The starting design is a minibinder of 81 residues, modelled against a bacterial peptidase C39 domain-containing protein.

Target sequence: MKAVLQQETTGCAIACAAAISAIEYEAAKTVANRLRIHADDEALWSSTQPIRDLLKELGVKTAASEKTFTTWDNLPGCALISLKWHLEKGKPFWHWAIFVRTNKKSYVIDSNKSLKINYRTDFGRMNPKWFIEVYSR

Starting binder: GKVVARIEGPIQNVPMGKYTLEVEKLKDVIALTPIDKNGKELDLFVVPREPNTESDFDWKNYKVVVIVDKNGVVTVEVIEQ

Predicted structure:
Amino acid sequence: MKAVLQQETTGCAIACAAAISAIEYEAAKTVANRLRIHADDEALWSSTQPIRDLLKELGVKTAASEKTFTTWDNLPGCALISLKWHLEKGKPFWHWAIFVRTNKKSYVIDSNKSLKINYRTDFGRMNPKWFIEVYSR
Amino acid sequence: GKVVARIEGPIQNVPMGKYTLEVEKLKDVIALTPIDKNGKELDLFVVPREPNTESDFDWKNYKVVVIVDKNGVVTVEVIEQ
Repeated sequence: MKAVLQQETTGCAIACAAAISAIEYEAAKTVANRLRIHADDEALWSSTQPIRDLLKELGVKTAASEKTFTTWDNLPGCALISLKWHLEKGKPFWHWAIFVRTNKKSYVIDSNKSLKINYRTDFGRMNPKWFIEVYSR
Repeated sequence: GKVVARIEGPIQNVPMGKYTLEVEKLKDVIALTPIDKNGKELDLFVVPREPNTESDFDWKNYKVVVIVDKNGVVTVEVIEQ
């Protein structure tokens, strides 16, 4: 899967949808905006529904809800994961990323522009809280 | 040989030195496994395939060198043989 870099400070959900759909960030953003989903919308951190709605509009099927993360080996071959889940002044916040497994090799696509490498394999430093299975179209 | 790719980034727990890489071409990415002088495989790292790189790139004709500098910065050079 080809990484797509987020073009907005809080654009990781849109970037994940773009990467999964193999389209550019701005194309995914255009679709998101039609659904009234914007990168700075706090609803992106109060529910996992907006990213599922965006992916559905892009023709991508996902699990209907998140599942608790247990181990990296138990993840499906393609999954949205929640990194850096925490509370800021009592409100949840997290970073969306994509787990990919191909031919028994696994990596995480992280859309953050500040990273030198957007294909991460430092699994011990990433502590996902939950995941959403992504199905092929 | 000609350098065909250069990759920079931190790799955790990799001592300073030169390594060989086991290279696997995947869809949209290349998986690189550093191999030390004793044949031990280190942690995998993954890099993008260049947009202008042929999808059937023959890695058998290339030498891959991993260089870790004194600051822990990893440089990967792919050299045409």

The binder lays strands 3 to 5 and nearby loops against the target. Its E24 forms a salt bridge with target K105 and a hydrogen bond to N103, while its V29, V46 and P48 cover a tyrosine patch, target Y107 and Y119. Binder L44 rests against target K105 and T121, and binder K27 and D28 meet the target's N-terminus. All structures and binding outcomes here are computer predictions, not measurements.

Each replacement is in the binder and is made on the incumbent, the best design so far.

## Shifting charges

What follows from Q12->E, E24->L and D28->K? The design is a far poorer predicted binder, with no reliable placement. Leucine on strand 3 cannot keep E24's bonds to target K105 and N103, and lysine puts positive charge by target K2. Either could matter; Q12 only grazed the target.

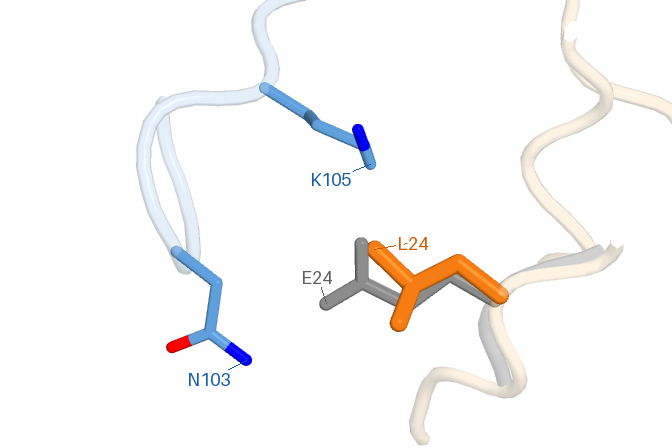
E24->L overlaid on the earlier pose near target N103 and K105, with the old side chain gray, the new orange and target residues blue. Here and below, any dashes link polar atoms that lie close in one sampled model; the text goes by what most predictions agree on, which may be fewer bonds.

## Strand 3 and its loop

How do E24->Q, L26->M and D28->R fare? The calculation strongly disfavors them and finds no convincing pose. Glutamine can hydrogen-bond but cannot form a salt bridge with target K105. Methionine also loosens the shape L26 presented to target N103 and K105, and arginine may repel K2.

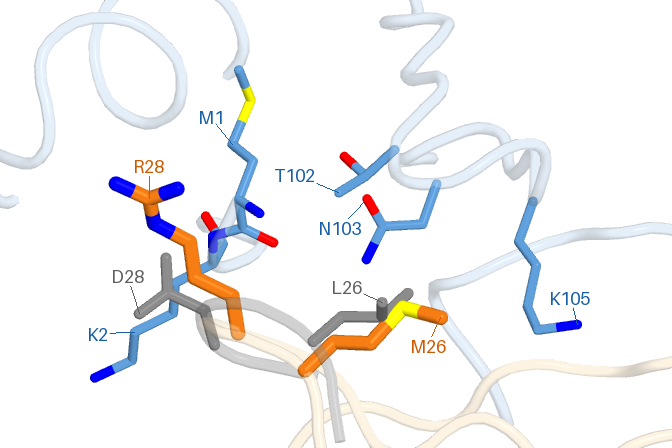
D28->R and L26->M overlaid on the earlier pose near target M1, K2, N103 and K105.

## Shorter side chains

What about Q12->E, L26->V and V46->A? The modelled interaction gets much weaker, and the docking is uncertain. Alanine on strand 5 offers less surface to target Y107 and Y119, and valine has less reach toward N103 and K105, so lost packing is plausible.

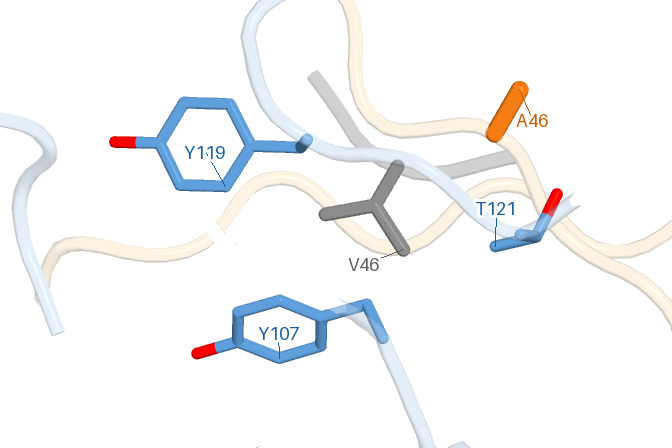
V46->A beside target Y107, Y119 and T121.

## Glycine and proline

Where do G9->I, L26->N and P48->V lead? They score far below the incumbent, without a dependable pose. P48's ring lay against target Y119, and valine changes both that shape and the backbone's rigidity. Position 26 also turns polar, and loop position 9, which brushed target I117, gains bulk.

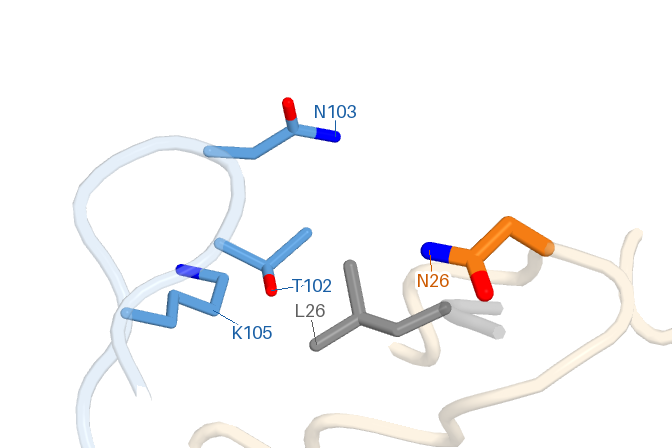
L26->N overlaid on the earlier pose near target T102, N103 and K105.

## Similar side chains

Are D28->N, F45->L and V46->I tolerated? They are predicted to impair binding severely, leaving the placement unresolved. D28 loses its charge beside target K2, F45 only skimmed T121, and isoleucine adds a carbon against the tyrosines. Chemical resemblance does not guarantee a fit.

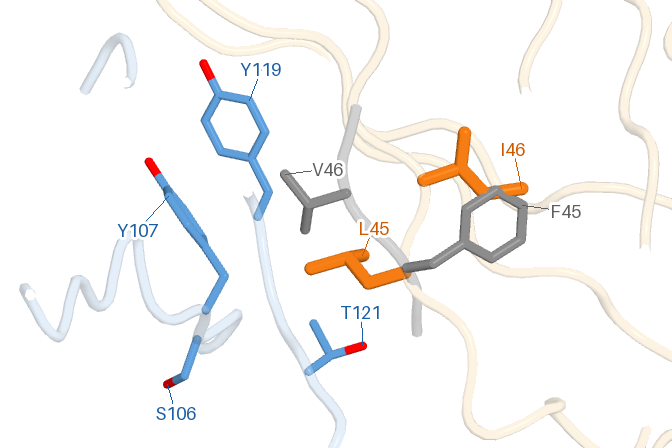
V46->I and F45->L overlaid on the earlier pose near target Y107, Y119 and T121.

## Around a target lysine

What do A31->G, L44->H and P48->V do? Predicted binding falls sharply, and no clear complex emerges. A31 on strand 4 and L44 both lay against target K105, whose long hydrocarbon stem suits nonpolar neighbors. Glycine and histidine may serve it poorly, though the proline is gone too.

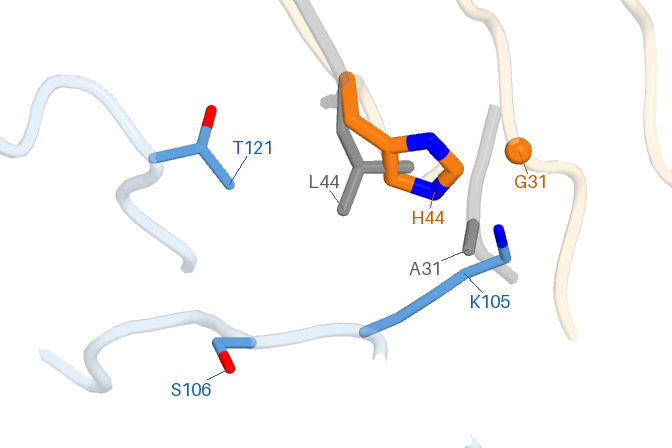
L44->H and A31->G overlaid on the earlier pose near target K105, S106 and T121.

## Three acidic positions

Can E8->T, E24->R and D28->W be accommodated? The design is heavily disfavored by the calculation, and its pose is doubtful. Arginine would face target K105 with like charge, and tryptophan may crowd M1 and K2. Loop residue E8 had only marginal contact.

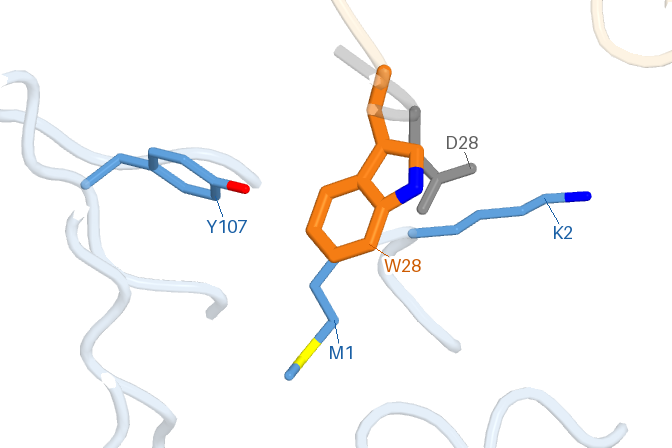
D28->W overlaid on the earlier pose near target M1, K2 and Y107.

## Longer side chains

How does the model treat D28->E, V29->L and P48->E? The design scores well below the incumbent and cannot be placed reliably. Position 28 stays acidic, but leucine enlarges strand 4's contact with the target tyrosines, and glutamate brings charge to Y119's ring. That patch may want compact, nonpolar partners.

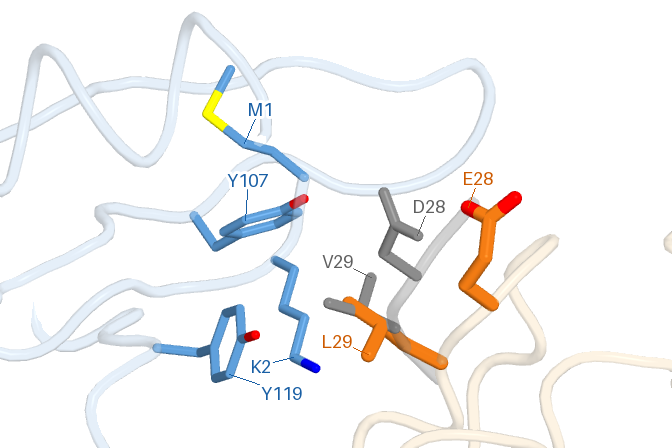
V29->L and D28->E beside target M1, K2, Y107 and Y119.

## Moving an acid

What happens with D28->Y, A31->E and P48->I? The modelled interaction weakens greatly, with no trustworthy pose. Glutamate could in principle pair with target K105, but alanine's spot may be too tight. The contacts with target M1, K2 and Y119 are altered too, so the cause stays open.

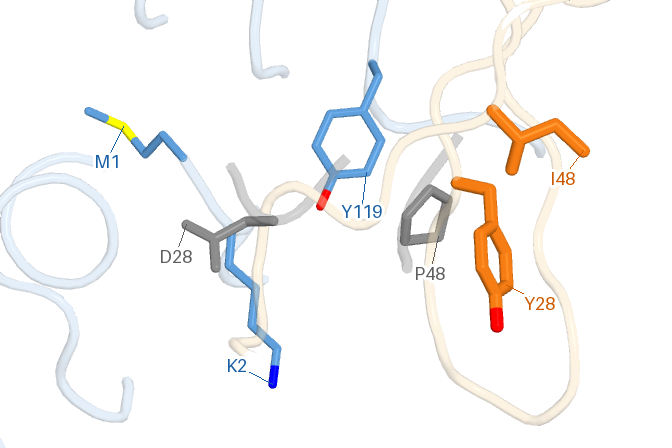
D28->Y and P48->I overlaid on the earlier pose near target M1, K2 and Y119.

## Histidine, leucine and isoleucine

And E24->H, D28->L and F45->I? This is a much poorer predicted binder, of uncertain orientation. Two acids disappear from beside target K105 and K2, which suggests that negative charge suits this lysine-rich surface.

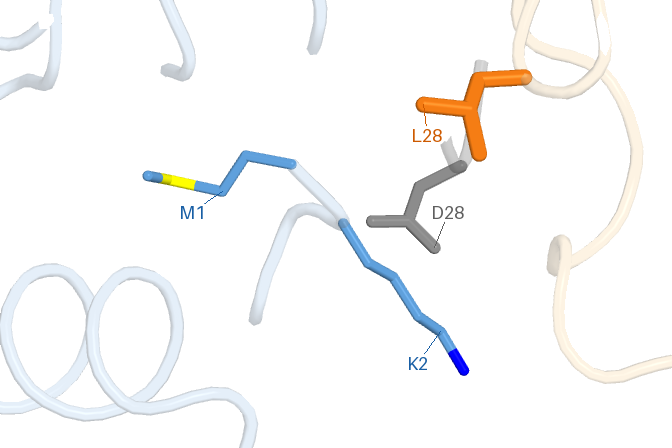
D28->L overlaid on the earlier pose near target M1 and K2.

## Strand 1 and the next loop

What comes of V4->T and P10->Q? Predicted binding is essentially unchanged, and the incumbent stays. Neither original residue had steady contact with the target. The pose shifts, Q10 brushes target I117, and binder L26 loses its packing against N103.

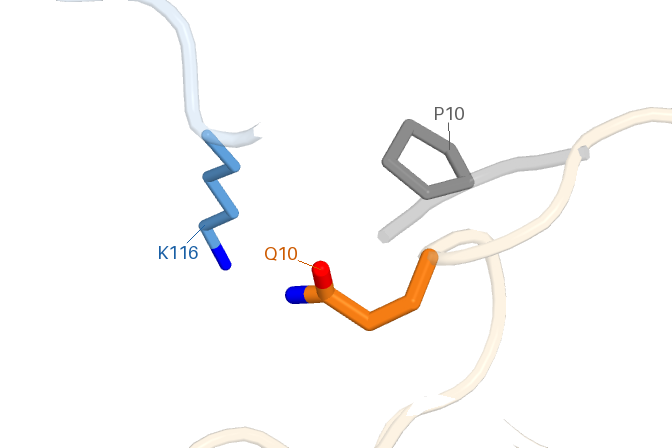
P10->Q near target K116.

## Two tryptophans

How do L44->W and V46->W compare with the incumbent? They are predicted to impair binding greatly, and no credible pose remains. Both residues already touched the target, L44 at K105 and T121 and V46 at the tyrosines. Large rings may push the surfaces apart, endangering L44's backbone hydrogen bond to T121.

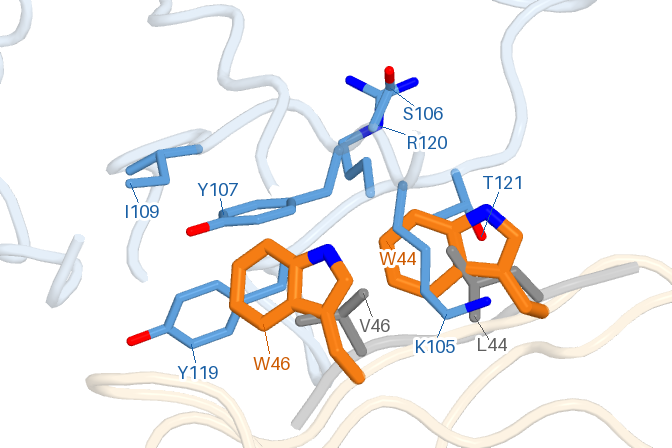
V46->W and L44->W overlaid on the earlier pose near target K105, Y107, Y119 and T121.

## Threonine and lysine

What is the effect of V4->T with G9->K? The pair is favored by the calculation and carries forward in a new incumbent. Neither new residue steadily touches the target. The pose shifts, and binder Q12 gains hydrogen bonds to target T121 and the backbone of D122, while L26 slips off N103. The benefit seems indirect, and neither replacement is tested alone.

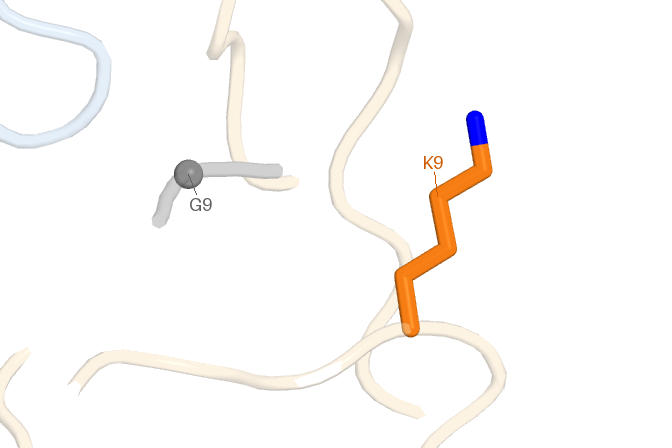
G9->K, with the old binder overlaid on the new pose and no target residue close enough to draw.

## Positions 10, 11 and 62

What do P10->Q, I11->T and Y62->F bring? The modelled interaction gets much stronger, and all three join the incumbent. None makes steady target contact, whether from the loop, strand 2 or strand 7.

The pose moves again and Q12's hydrogen bonds vanish, but binder E22 gains a salt bridge with target K105, V46 reaches T121, and E50 settles against K2. The replacements may reseat the binder, though the contacts do not show how.

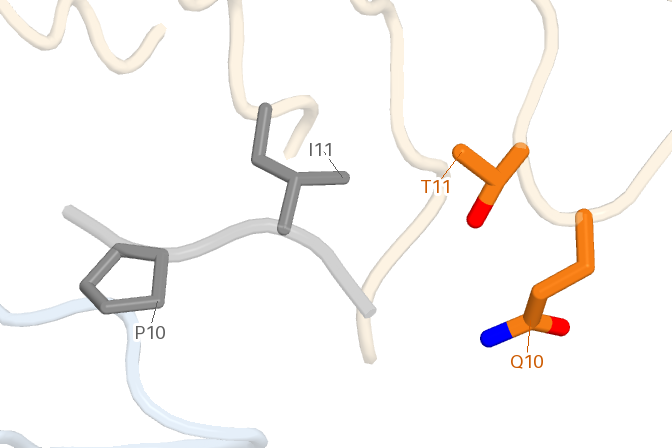
I11->T and P10->Q, with the old binder overlaid on the new pose and no target residue close enough to draw.

## A ring and an amide

Where do V29->F and D56->Q leave us? The design scores far below the new incumbent, with no secure placement. Phenylalanine may overfill V29's place against target Y107 and Y119, and glutamine on strand 6 cannot keep D56's salt bridge with target K116.

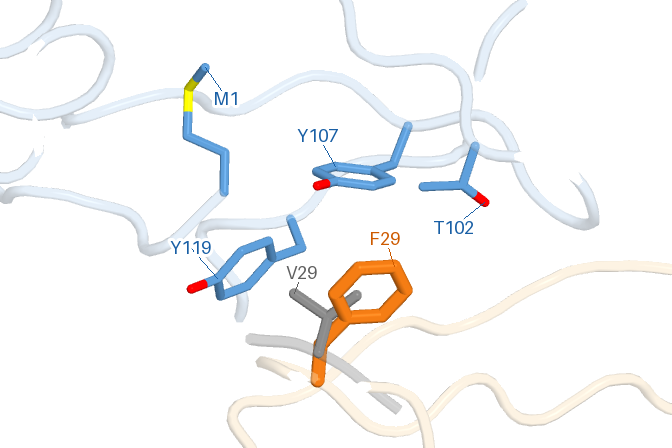
V29->F beside target M1, T102, Y107 and Y119.

## Redistributing charge

How do E24->Q, L26->D and E50->N perform? The calculation disfavors them by a wide margin. Q24 loses the hydrogen bond to target N103, loop residue N50 loses the salt bridge and packing with K2, and D26 merely skims T102. Binder E22's salt bridge with K105 also goes, so weaker charge pairing is a likely cause.

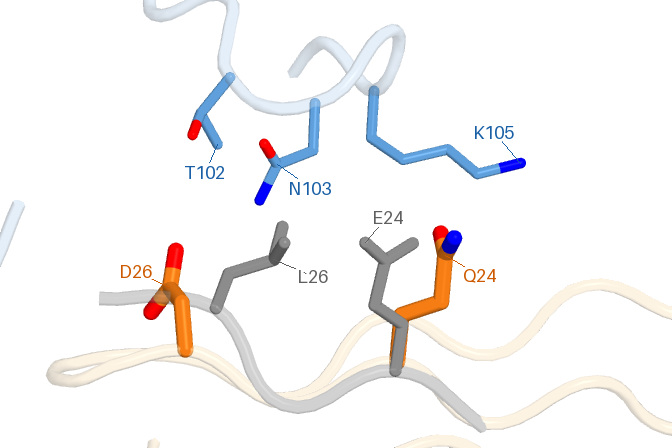
E24->Q and L26->D beside target T102, N103 and K105.

## Two isoleucines and a charge reversal

What results from T11->I, K18->E and V46->I? They give a markedly poorer predicted binder. I46 keeps the target tyrosines but loses T121, I11 grazes target I117, and loop position 18 stays off the interface. As the pose shifts, binder Q12 bonds to T121 again, but E22 and E50 lose their salt bridges, which appears a costly exchange.

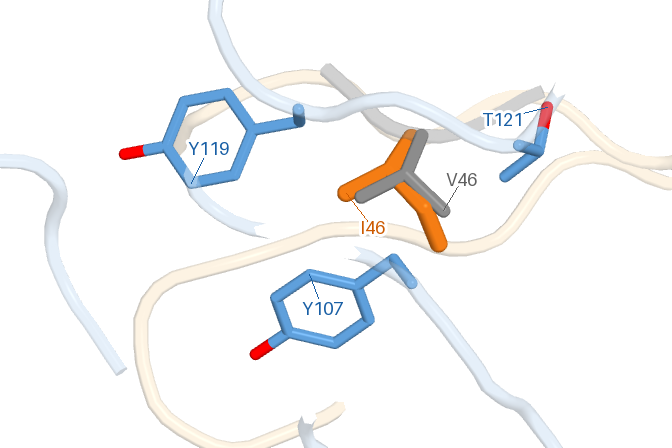
V46->I beside target Y107, Y119 and T121.

## Aromatics on neighboring strands

Is there room for T33->W and V46->F? The modelled interaction becomes far weaker, and the pose is unreliable. T33 on strand 4 only brushed target K105, whereas V46 fitted against Y107, Y119 and T121. Either ring could obstruct that fit.

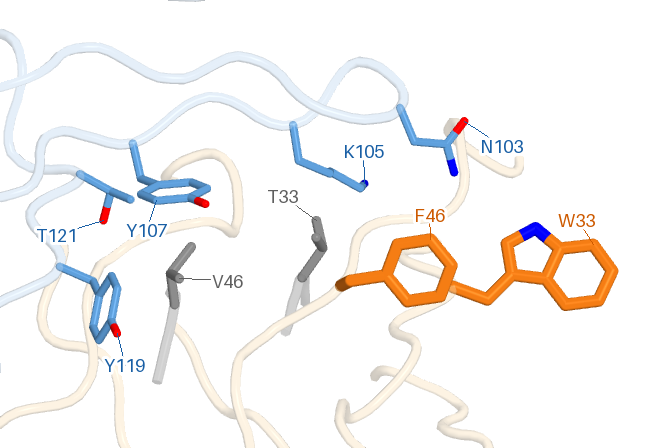
V46->F and T33->W overlaid on the earlier pose near target K105, Y107, Y119 and T121.

## Strand 5

What about V46->F with P48->I? They are predicted to impair binding substantially. The binder adopts a different pose in which neither position holds steady contact with the target. Both formerly covered target Y119, so its partners' shape seems to matter, beyond their being hydrophobic.

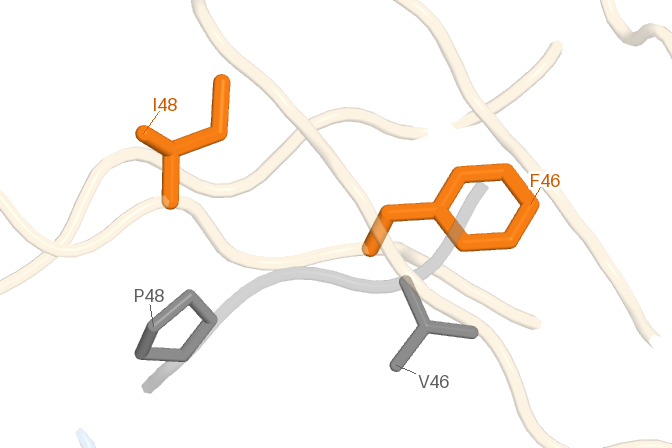
V46->F and P48->I, with the old binder overlaid on the new pose and no target residue close enough to draw.

## What the target wants

The best design carries V4->T, G9->K, P10->Q, I11->T and Y62->F. It is a far better predicted binder than the start, with a confidently modelled interface.

Final binder: GKVTARIEKQTQNVPMGKYTLEVEKLKDVIALTPIDKNGKELDLFVVPREPNTESDFDWKNFKVVVIVDKNGVVTVEVIEQ

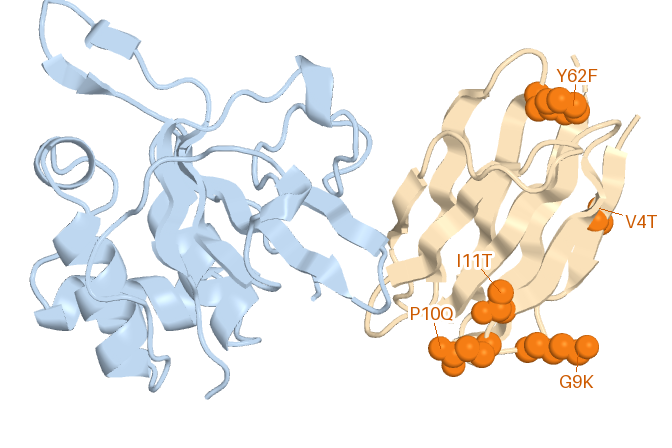
The final complex, with the target pale blue, the binder pale orange and side chains that differ from the start as orange spheres.

The predictions favor compact, nonpolar side chains at the center: binder V29, V46 and P48 over the target tyrosines, A31 against K105, and L44 against K105 and T121 with its backbone hydrogen bond. Around these they favor acids: binder E22, E50 and D56 pair with target K105, K2 and K116, E24 hydrogen-bonds to N103, and D28 to the backbone of M1.

They argue against enlarging or shrinking the central residues, and against neutralizing or reversing the acids. Because replacements always came in groups, these preferences are inferred. The predicted gains came from positions with little or no target contact, with the central side chains kept intact.